A histidine, its ring able both to donate and to accept hydrogen bonds, sits among phenylalanines and charged residues on our target, the FAD assembly factor SdhE from an Alphaproteobacteria bacterium.

Target sequence: MTANDRPDLERRRKRLRYGSWHRGMREVDLVLGRFADAHLDGFGERELDQFERILAHGDPDLYAWICGRQPLPAELDNDVMELIMNFKFAVHGTENK

Starting minibinder, 63 residues: SMSEEEVRELFESFAREAKEAGMSEEEFQEALAQLRRILASQGIQEARAYSRFVIRQARRAAQ

Structure prediction before any mutation:
């Protein structure tokens, strides 16, 4: 059993996945919720800490950072945030059909 | 659209960098499966981002 298979991490992933989908601002729900579905199963404690720090911010700020309309604060300059900013929905979520 | 060359380069560079970072065989196979899934569902740019992310994780774990 690897460190990523611990039951406490699995419970933490479920909680954070739920929180990612239930933010309140639809655009942020879709980005973070879909991101969580795609990636959280592969996150260990360090990555979950980074993700939780990101989720502690308000939706308007998160959206502006993810869309590249505001520079990231230093506290969010981490590997998980970089992955979120490269997530396809963030780049193509506003693309006209 | 992505070319066969871009896909080949993605997986070849991932495999090389994972070996250099000391990733275990189990970790490598899990990451490779996820890389394939992301490539299929998101595309080449997102797969490249995932590859960089995982390699950085492995390098940090080796410290």
């Amino acid at each position: 059993m690897t460190a990523n298979d611990r039951p406490d991490l699995e419970r933490r992933r479920k909680r954070l996945r739920y929180g990612s989908w239930h933010r309140g601002m639809r655009e942020v729900d879709l980005v973070l919720g879909r991101f969580a579905d795609a990636h959280l199963d592969g996150f260990g404690e360090r990555e979950l800490d980074q993700f939780e720090r990101i989720l502690a911010h308000g939706d308007p700020d998160l959206y502006a950072w993810i869309c590249g309309r505001q520079p990231l604060p230093a506290e969010l300059d981490n590997d998980v945030m970089e992955l979120i900013m490269n997530f396809k929905f963030a780049v193509h979520g506003t693309e006209n059909k | 659209s992505m070319s066969e060359e871009e896909v080949r380069e993605l997986f070849e560079s991932f495999a090389r960098e994972a070996k250099e970072a000391g990733m275990s065989e189990e970790e490598f196979q899990e990451a490779l499966a996820q890389l394939r899934r992301i490539l299929a569902s998101q595309g080449i740019q997102e797969a490249r981002a995932y590859s960089r992310f995982v390699i950085r994780q492995a390098r940090r774990a080796a410290q």

Every structure and binding change here is computed rather than measured. Each trial makes its substitutions in the running best, which at first is the starting binder.

## Trial 1

Problem: Are phenylalanine 53 to methionine and arginine 60 to alanine expected to increase affinity?

Solution: No, a decrease is expected. Neither the starting binder nor this helix 3 variant can be placed reliably on the target, so contacts cannot tell us why.

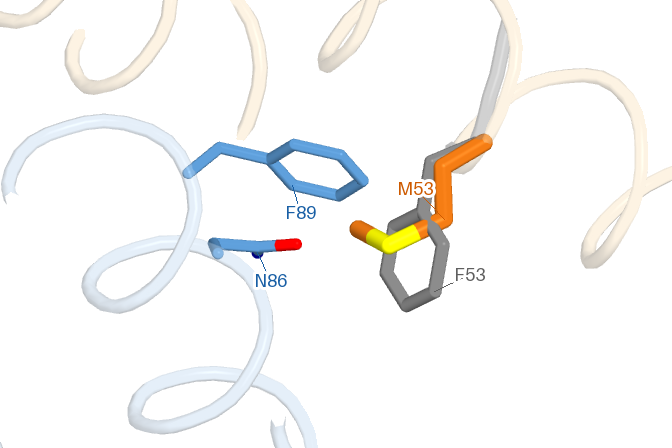
Phenylalanine 53 (gray, overlaid) to methionine (orange), with target Asn86 and Phe89 (blue). Here and below, any dashes link polar atoms that lie close in one sampled model; some don't hold up in repeat predictions, and the text doesn't count them.

## Trial 2

Problem: Do glutamate 46 to phenylalanine and alanine 49 to serine strengthen or weaken the predicted complex?

Solution: They weaken it. Helix 3 trades an acid for an aromatic ring and gains a hydroxyl, without settling into a pose.

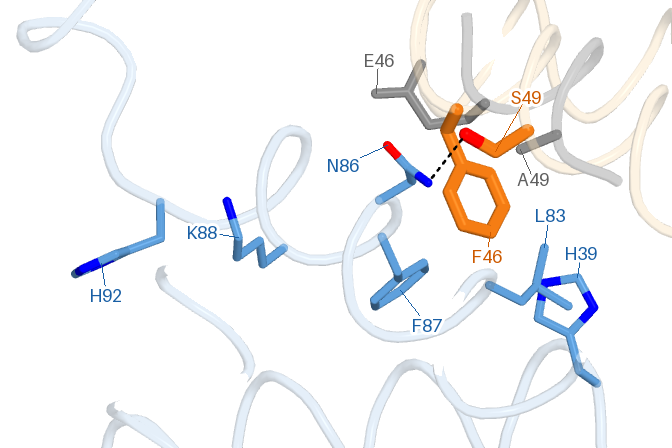
Glutamate 46 to phenylalanine and alanine 49 to serine, with target His39, Asn86 and Phe87.

## Trial 3

Problem: What's the verdict on arginine 52 to alanine with phenylalanine 53 to histidine?

Solution: Unfavorable: weaker predicted binding. Helix 3 loses a positive charge and some hydrophobic surface, and its partners remain unknown.

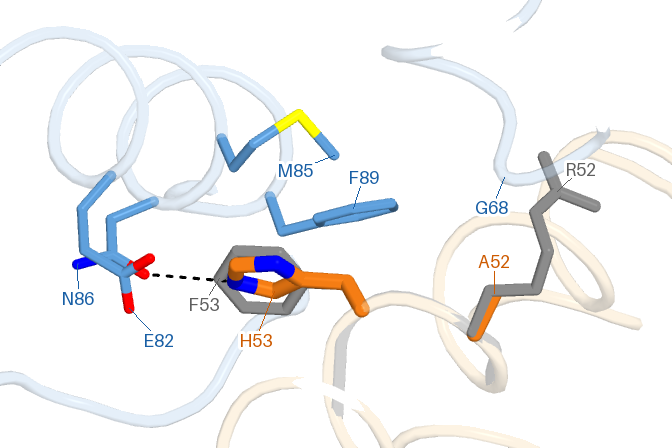
Arginine 52 to alanine and phenylalanine 53 to histidine, with target Glu82, Met85 and Asn86.

## Trial 4

Problem: Should we expect higher affinity from glutamine 34 to serine and arginine 60 to glutamine?

Solution: No, we expect lower. Side chains shorten on helices 2 and 3, but the docking is too uncertain to interpret.

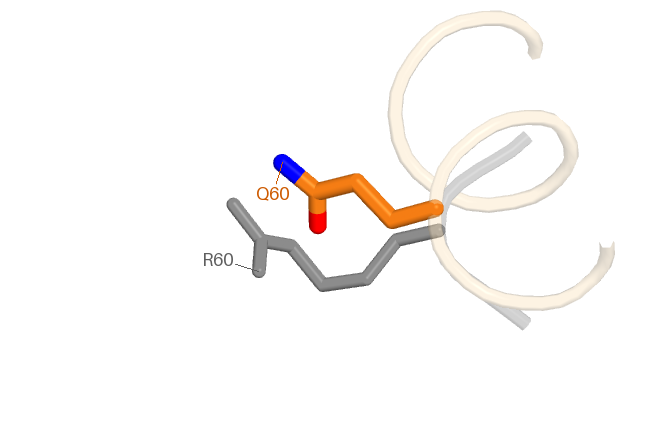
Arginine 60 to glutamine, with no target residue close enough to draw.

## Trial 5

Problem: Do glutamate 46 to arginine and tyrosine 50 to threonine tighten or loosen the modelled complex?

Solution: They loosen it. No contacts are dependable, though beta-branched threonine may suit helix 3 poorly.

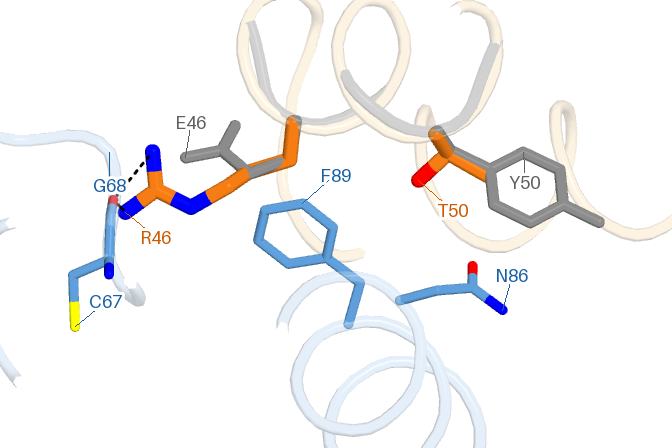
Glutamate 46 to arginine and tyrosine 50 to threonine, with target Cys67, Asn86 and Phe89.

## Trial 6

Problem: How do glutamine 34 to glutamate and alanine 49 to tyrosine fare?

Solution: Unfavorably: computed binding weakens. Helix 2 gains an acid and helix 3 a bulky ring, while the interface stays undefined.

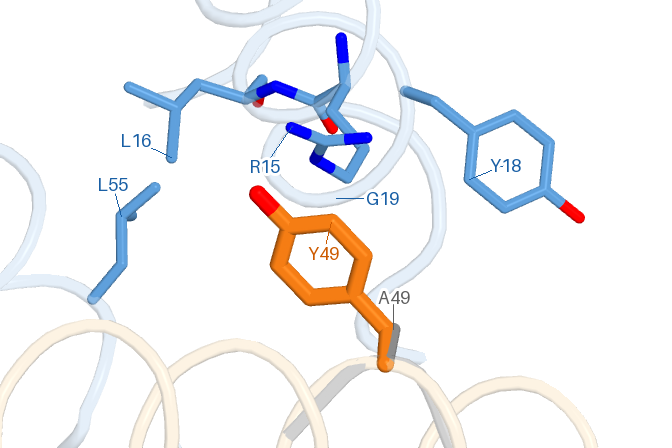
Alanine 49 to tyrosine, with target Arg15, Leu16 and Tyr18.

## Trial 7

Problem: Are glutamate 46 to lysine and alanine 49 to glycine predicted to raise affinity?

Solution: No, a fall is predicted. Flexible glycine may destabilize helix 3, but we have no trustworthy pose and cannot separate its effect from the charge reversal.

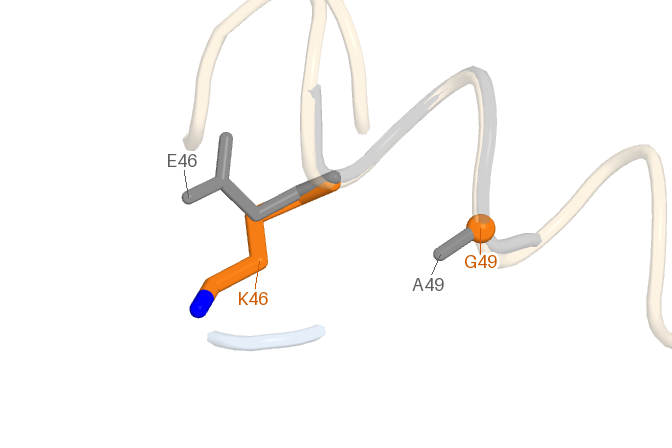
Glutamate 46 to lysine and alanine 49 to glycine, with no target residue nearby.

## Trial 8

Problem: Is the modelled complex stronger or weaker after glutamate 46 to asparagine and phenylalanine 53 to isoleucine?

Solution: Weaker. A short amide replaces the acid and a branched hydrocarbon replaces the ring; where either meets the target is unresolved.

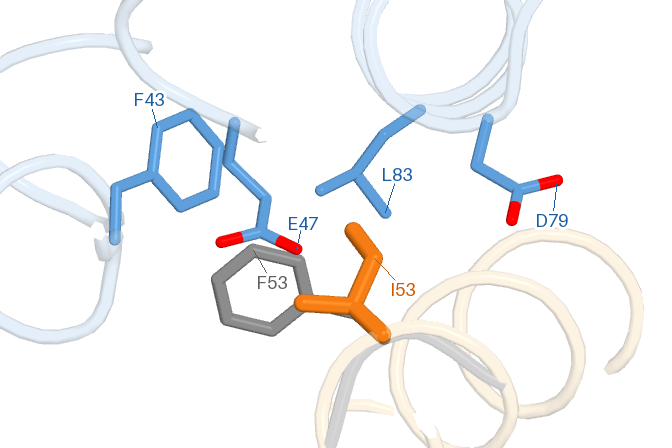
Phenylalanine 53 to isoleucine, with target Phe43, Glu47, Asp79 and Leu83.

## Trial 9

Problem: What's the verdict on phenylalanine 53 to leucine with arginine 60 to glutamine?

Solution: Unfavorable: weaker predicted binding. As in trial 1, the ring and the charge go together, with no reliable contacts to consult.

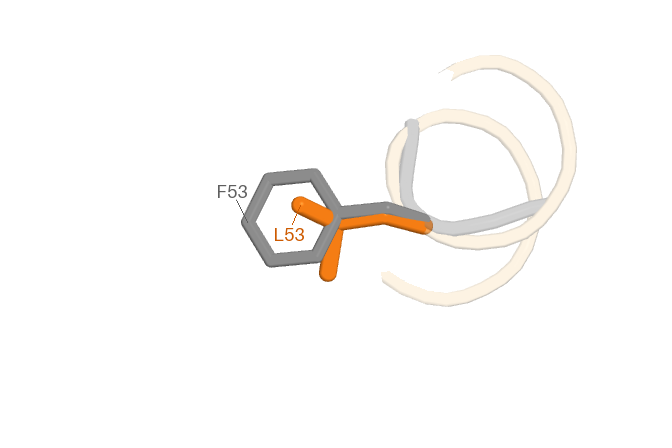
Phenylalanine 53 to leucine, with no target residue in range.

## Trial 10

Problem: Do we expect glutamine 42 to glutamate and phenylalanine 53 to methionine to increase affinity?

Solution: No, we expect a decrease. The pose is still uncertain. Notice that every pair removing binder Phe53 has lost ground, which suggests that its ring matters.

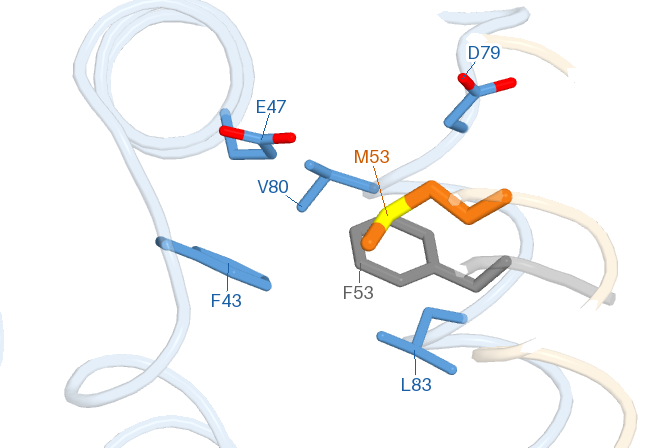
Phenylalanine 53 to methionine, with target Phe43, Val80 and Leu83.

## Trial 11

Problem: Do glutamine 34 to lysine and arginine 60 to lysine strengthen or weaken the predicted complex?

Solution: They do neither. Lysine preserves the positive charge at position 60, which may be why it is tolerated, though no firm pose confirms this. The starting binder remains the running best.

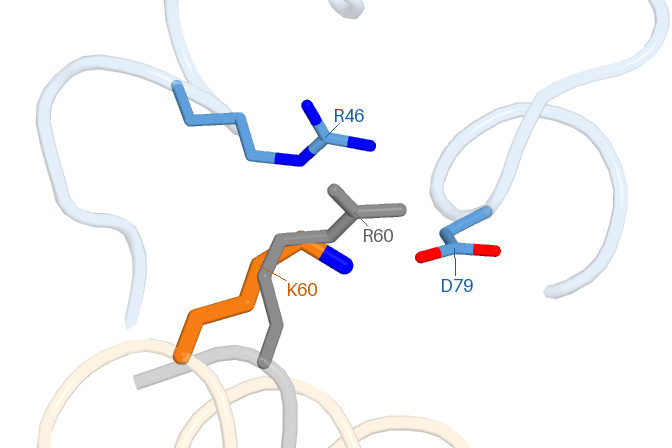
Arginine 60 to lysine, with target Arg46 and Asp79.

## Trial 12

Problem: How do isoleucine 38 to histidine and glutamine 57 to arginine fare?

Solution: Favorably: predicted binding is far stronger, and a well-defined pose appears. On helix 2, binder His38 rests against target His39. On helix 3, binder Arg57 hydrogen-bonds to the backbone of target Gly42.

A polar ring and a long hydrogen-bond donor plausibly anchor one helix each, though we cannot divide the credit. Both substitutions enter the running best.

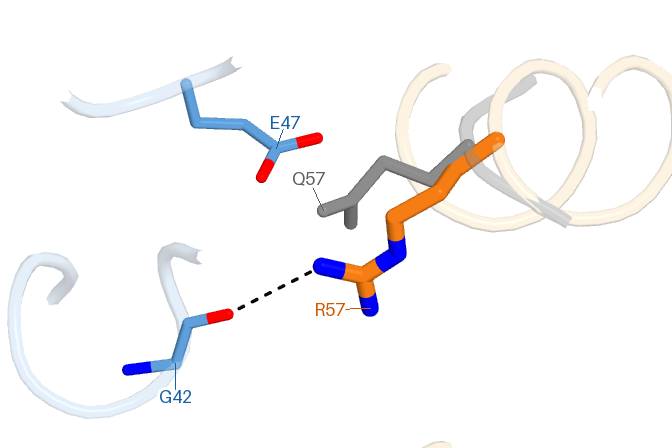
Glutamine 57 to arginine, with target Gly42 and Glu47.

## Trial 13

Problem: Are histidine 38 to glutamine and glutamate 46 to lysine expected to increase affinity?

Solution: No, a large decrease is expected, and the pose becomes uncertain again. In the running best, binder His38 lies against target His39, while binder Glu46 hydrogen-bonds to that same histidine and touches target Asn86 and Phe87. Replacing both partners of the histidine may undo the anchoring, although either substitution alone could be responsible.

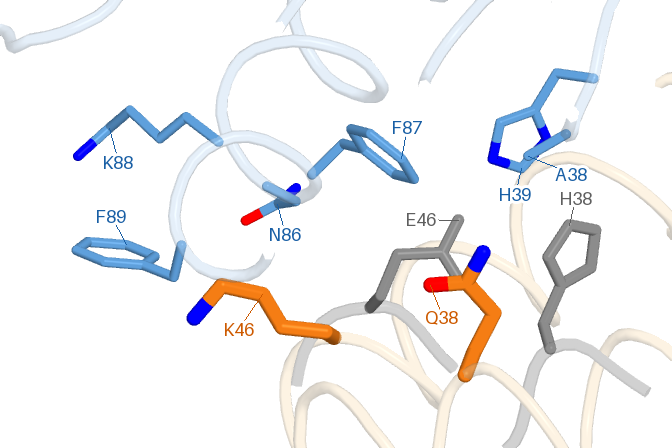
Histidine 38 to glutamine and glutamate 46 to lysine, with target His39, Asn86 and Phe87.

## Trial 14

Problem: Do glutamate 30 to arginine and glutamate 46 to glutamine tighten or loosen the modelled complex?

Solution: They tighten it greatly, and both join the running best. Binder Gln46 keeps the hydrogen bond to target His39 and the packing against Phe87, and adds hydrogen bonds to the target backbone at Leu83 and Asn86. Elsewhere, binder Gln42 gains contact with target Lys88, while binder Tyr50 leaves target His39.

Why might so small a change matter? An amide can donate hydrogen bonds to backbone carbonyls, which a carboxylate cannot. Binder position 30 makes no lasting contact before or after, so Gln46 offers the readier explanation, but the charge reversal may also contribute.

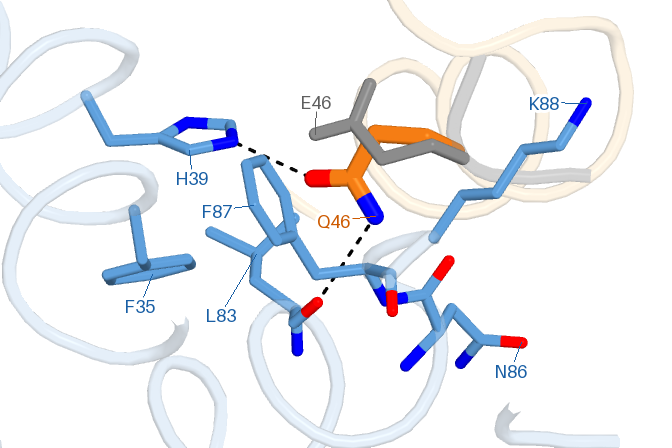
Glutamate 46 to glutamine, with target His39, Leu83, Asn86 and Phe87.

## Trial 15

Problem: What's the verdict on arginine 37 to methionine with glutamine 42 to histidine?

Solution: Unfavorable: far weaker predicted binding. On helix 2, binder Arg37 and Gln42 hydrogen-bond to the target backbone at Ala38 and Lys88, respectively. Methionine, lacking a side-chain donor, only grazes Ala38. Histidine keeps contact with target Phe87 and reaches Ala90, but loses Lys88. Packing apparently cannot replace the backbone bonds.

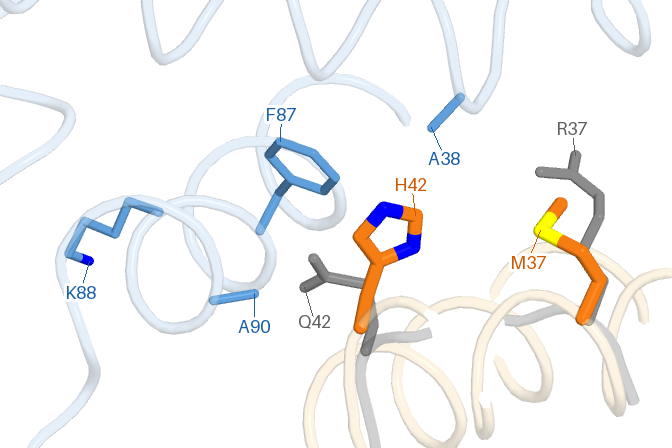
Arginine 37 to methionine and glutamine 42 to histidine, with target Ala38, Phe87, Lys88 and Ala90.

## Trial 16

Problem: Are serine 41 to glutamate and phenylalanine 53 to methionine predicted to raise affinity?

Solution: No, a fall is predicted. Binder position 41 has no steady partner either way. Binder Phe53 nestles among target Phe43, Glu47, Asp79 and Leu83; methionine loses Glu47, perhaps because a flexible chain fills this space less well than a ring.

Elsewhere, binder Ala49 meets target Leu83 and binder Arg57 forms a salt bridge with target Glu47. However, binder His38 leaves target Ala38, and binder Gln45 loses its hydrogen bond to target Asn86, so the cost may be spread out.

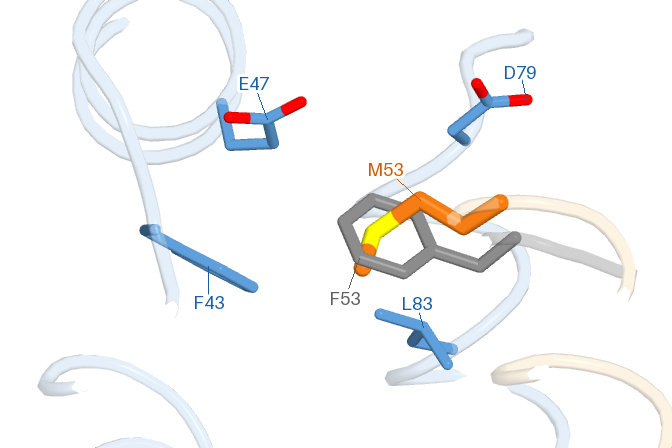
Phenylalanine 53 to methionine, with target Phe43, Glu47, Asp79 and Leu83.

## Trial 17

Problem: Is the modelled complex stronger or weaker after arginine 37 to serine and arginine 52 to glutamine?

Solution: Far weaker. Serine, probably too short, loses the backbone bond to target Ala38. Neutral glutamine merely brushes target Glu82, where binder Arg52 makes a salt bridge. Binder Tyr50 regains target His39, which seems too little compensation.

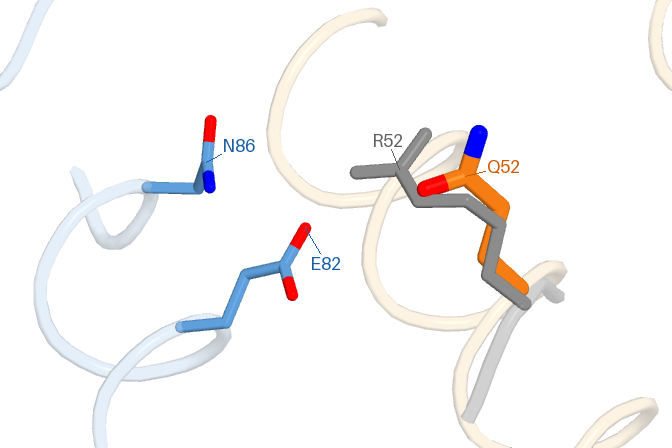
Arginine 52 to glutamine, with target Glu82 and Asn86.

## What the target asks of a binder

The overall best comes from trial 14 and is predicted to bind far better than the start. It carries glutamate 30 to arginine, isoleucine 38 to histidine, glutamate 46 to glutamine and glutamine 57 to arginine.

Final sequence: SMSEEEVRELFESFAREAKEAGMSEEEFQRALAQLRRHLASQGIQQARAYSRFVIRRARRAAQ

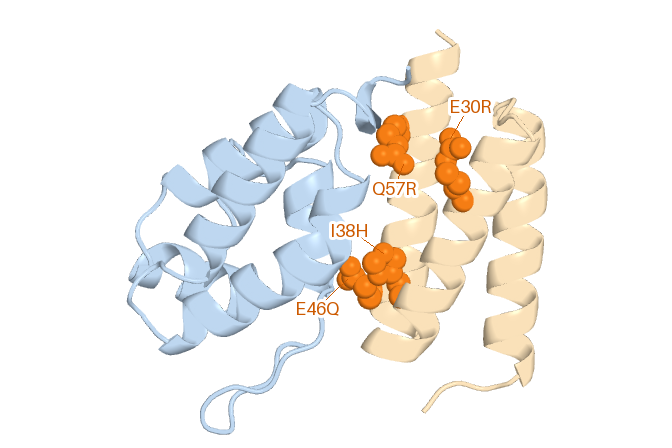
The final complex, with the target pale blue, the binder pale orange and the substituted side chains as orange spheres.

The predictions favor long polar side chains that reach the target's backbone: binder Arg37 to Ala38, Gln42 to Lys88, Gln46 to Leu83 and Asn86, and Arg57 to Gly42. Beside target His39 they favor the binder's His38 ring and Gln46 amide, with binder Gln45 and Ala49 against target Asn86.

Further along helix 3, they favor an aromatic Phe53 against target Phe43 and Leu83, surrounded by positive charge. Binder Arg52 pairs with target Glu82, Arg56 with target Asp79 and Glu82, and Arg60 with target Glu47 and Asp79, despite the like charge of target Arg46 nearby.

Because the substitutions all come in pairs, each single-position lesson is an inference. With that caution, the predictions argue against replacing binder Phe53, removing the charge at 52 or 60, putting a positive charge at 46, or giving up the backbone hydrogen bonds from 37 and 42.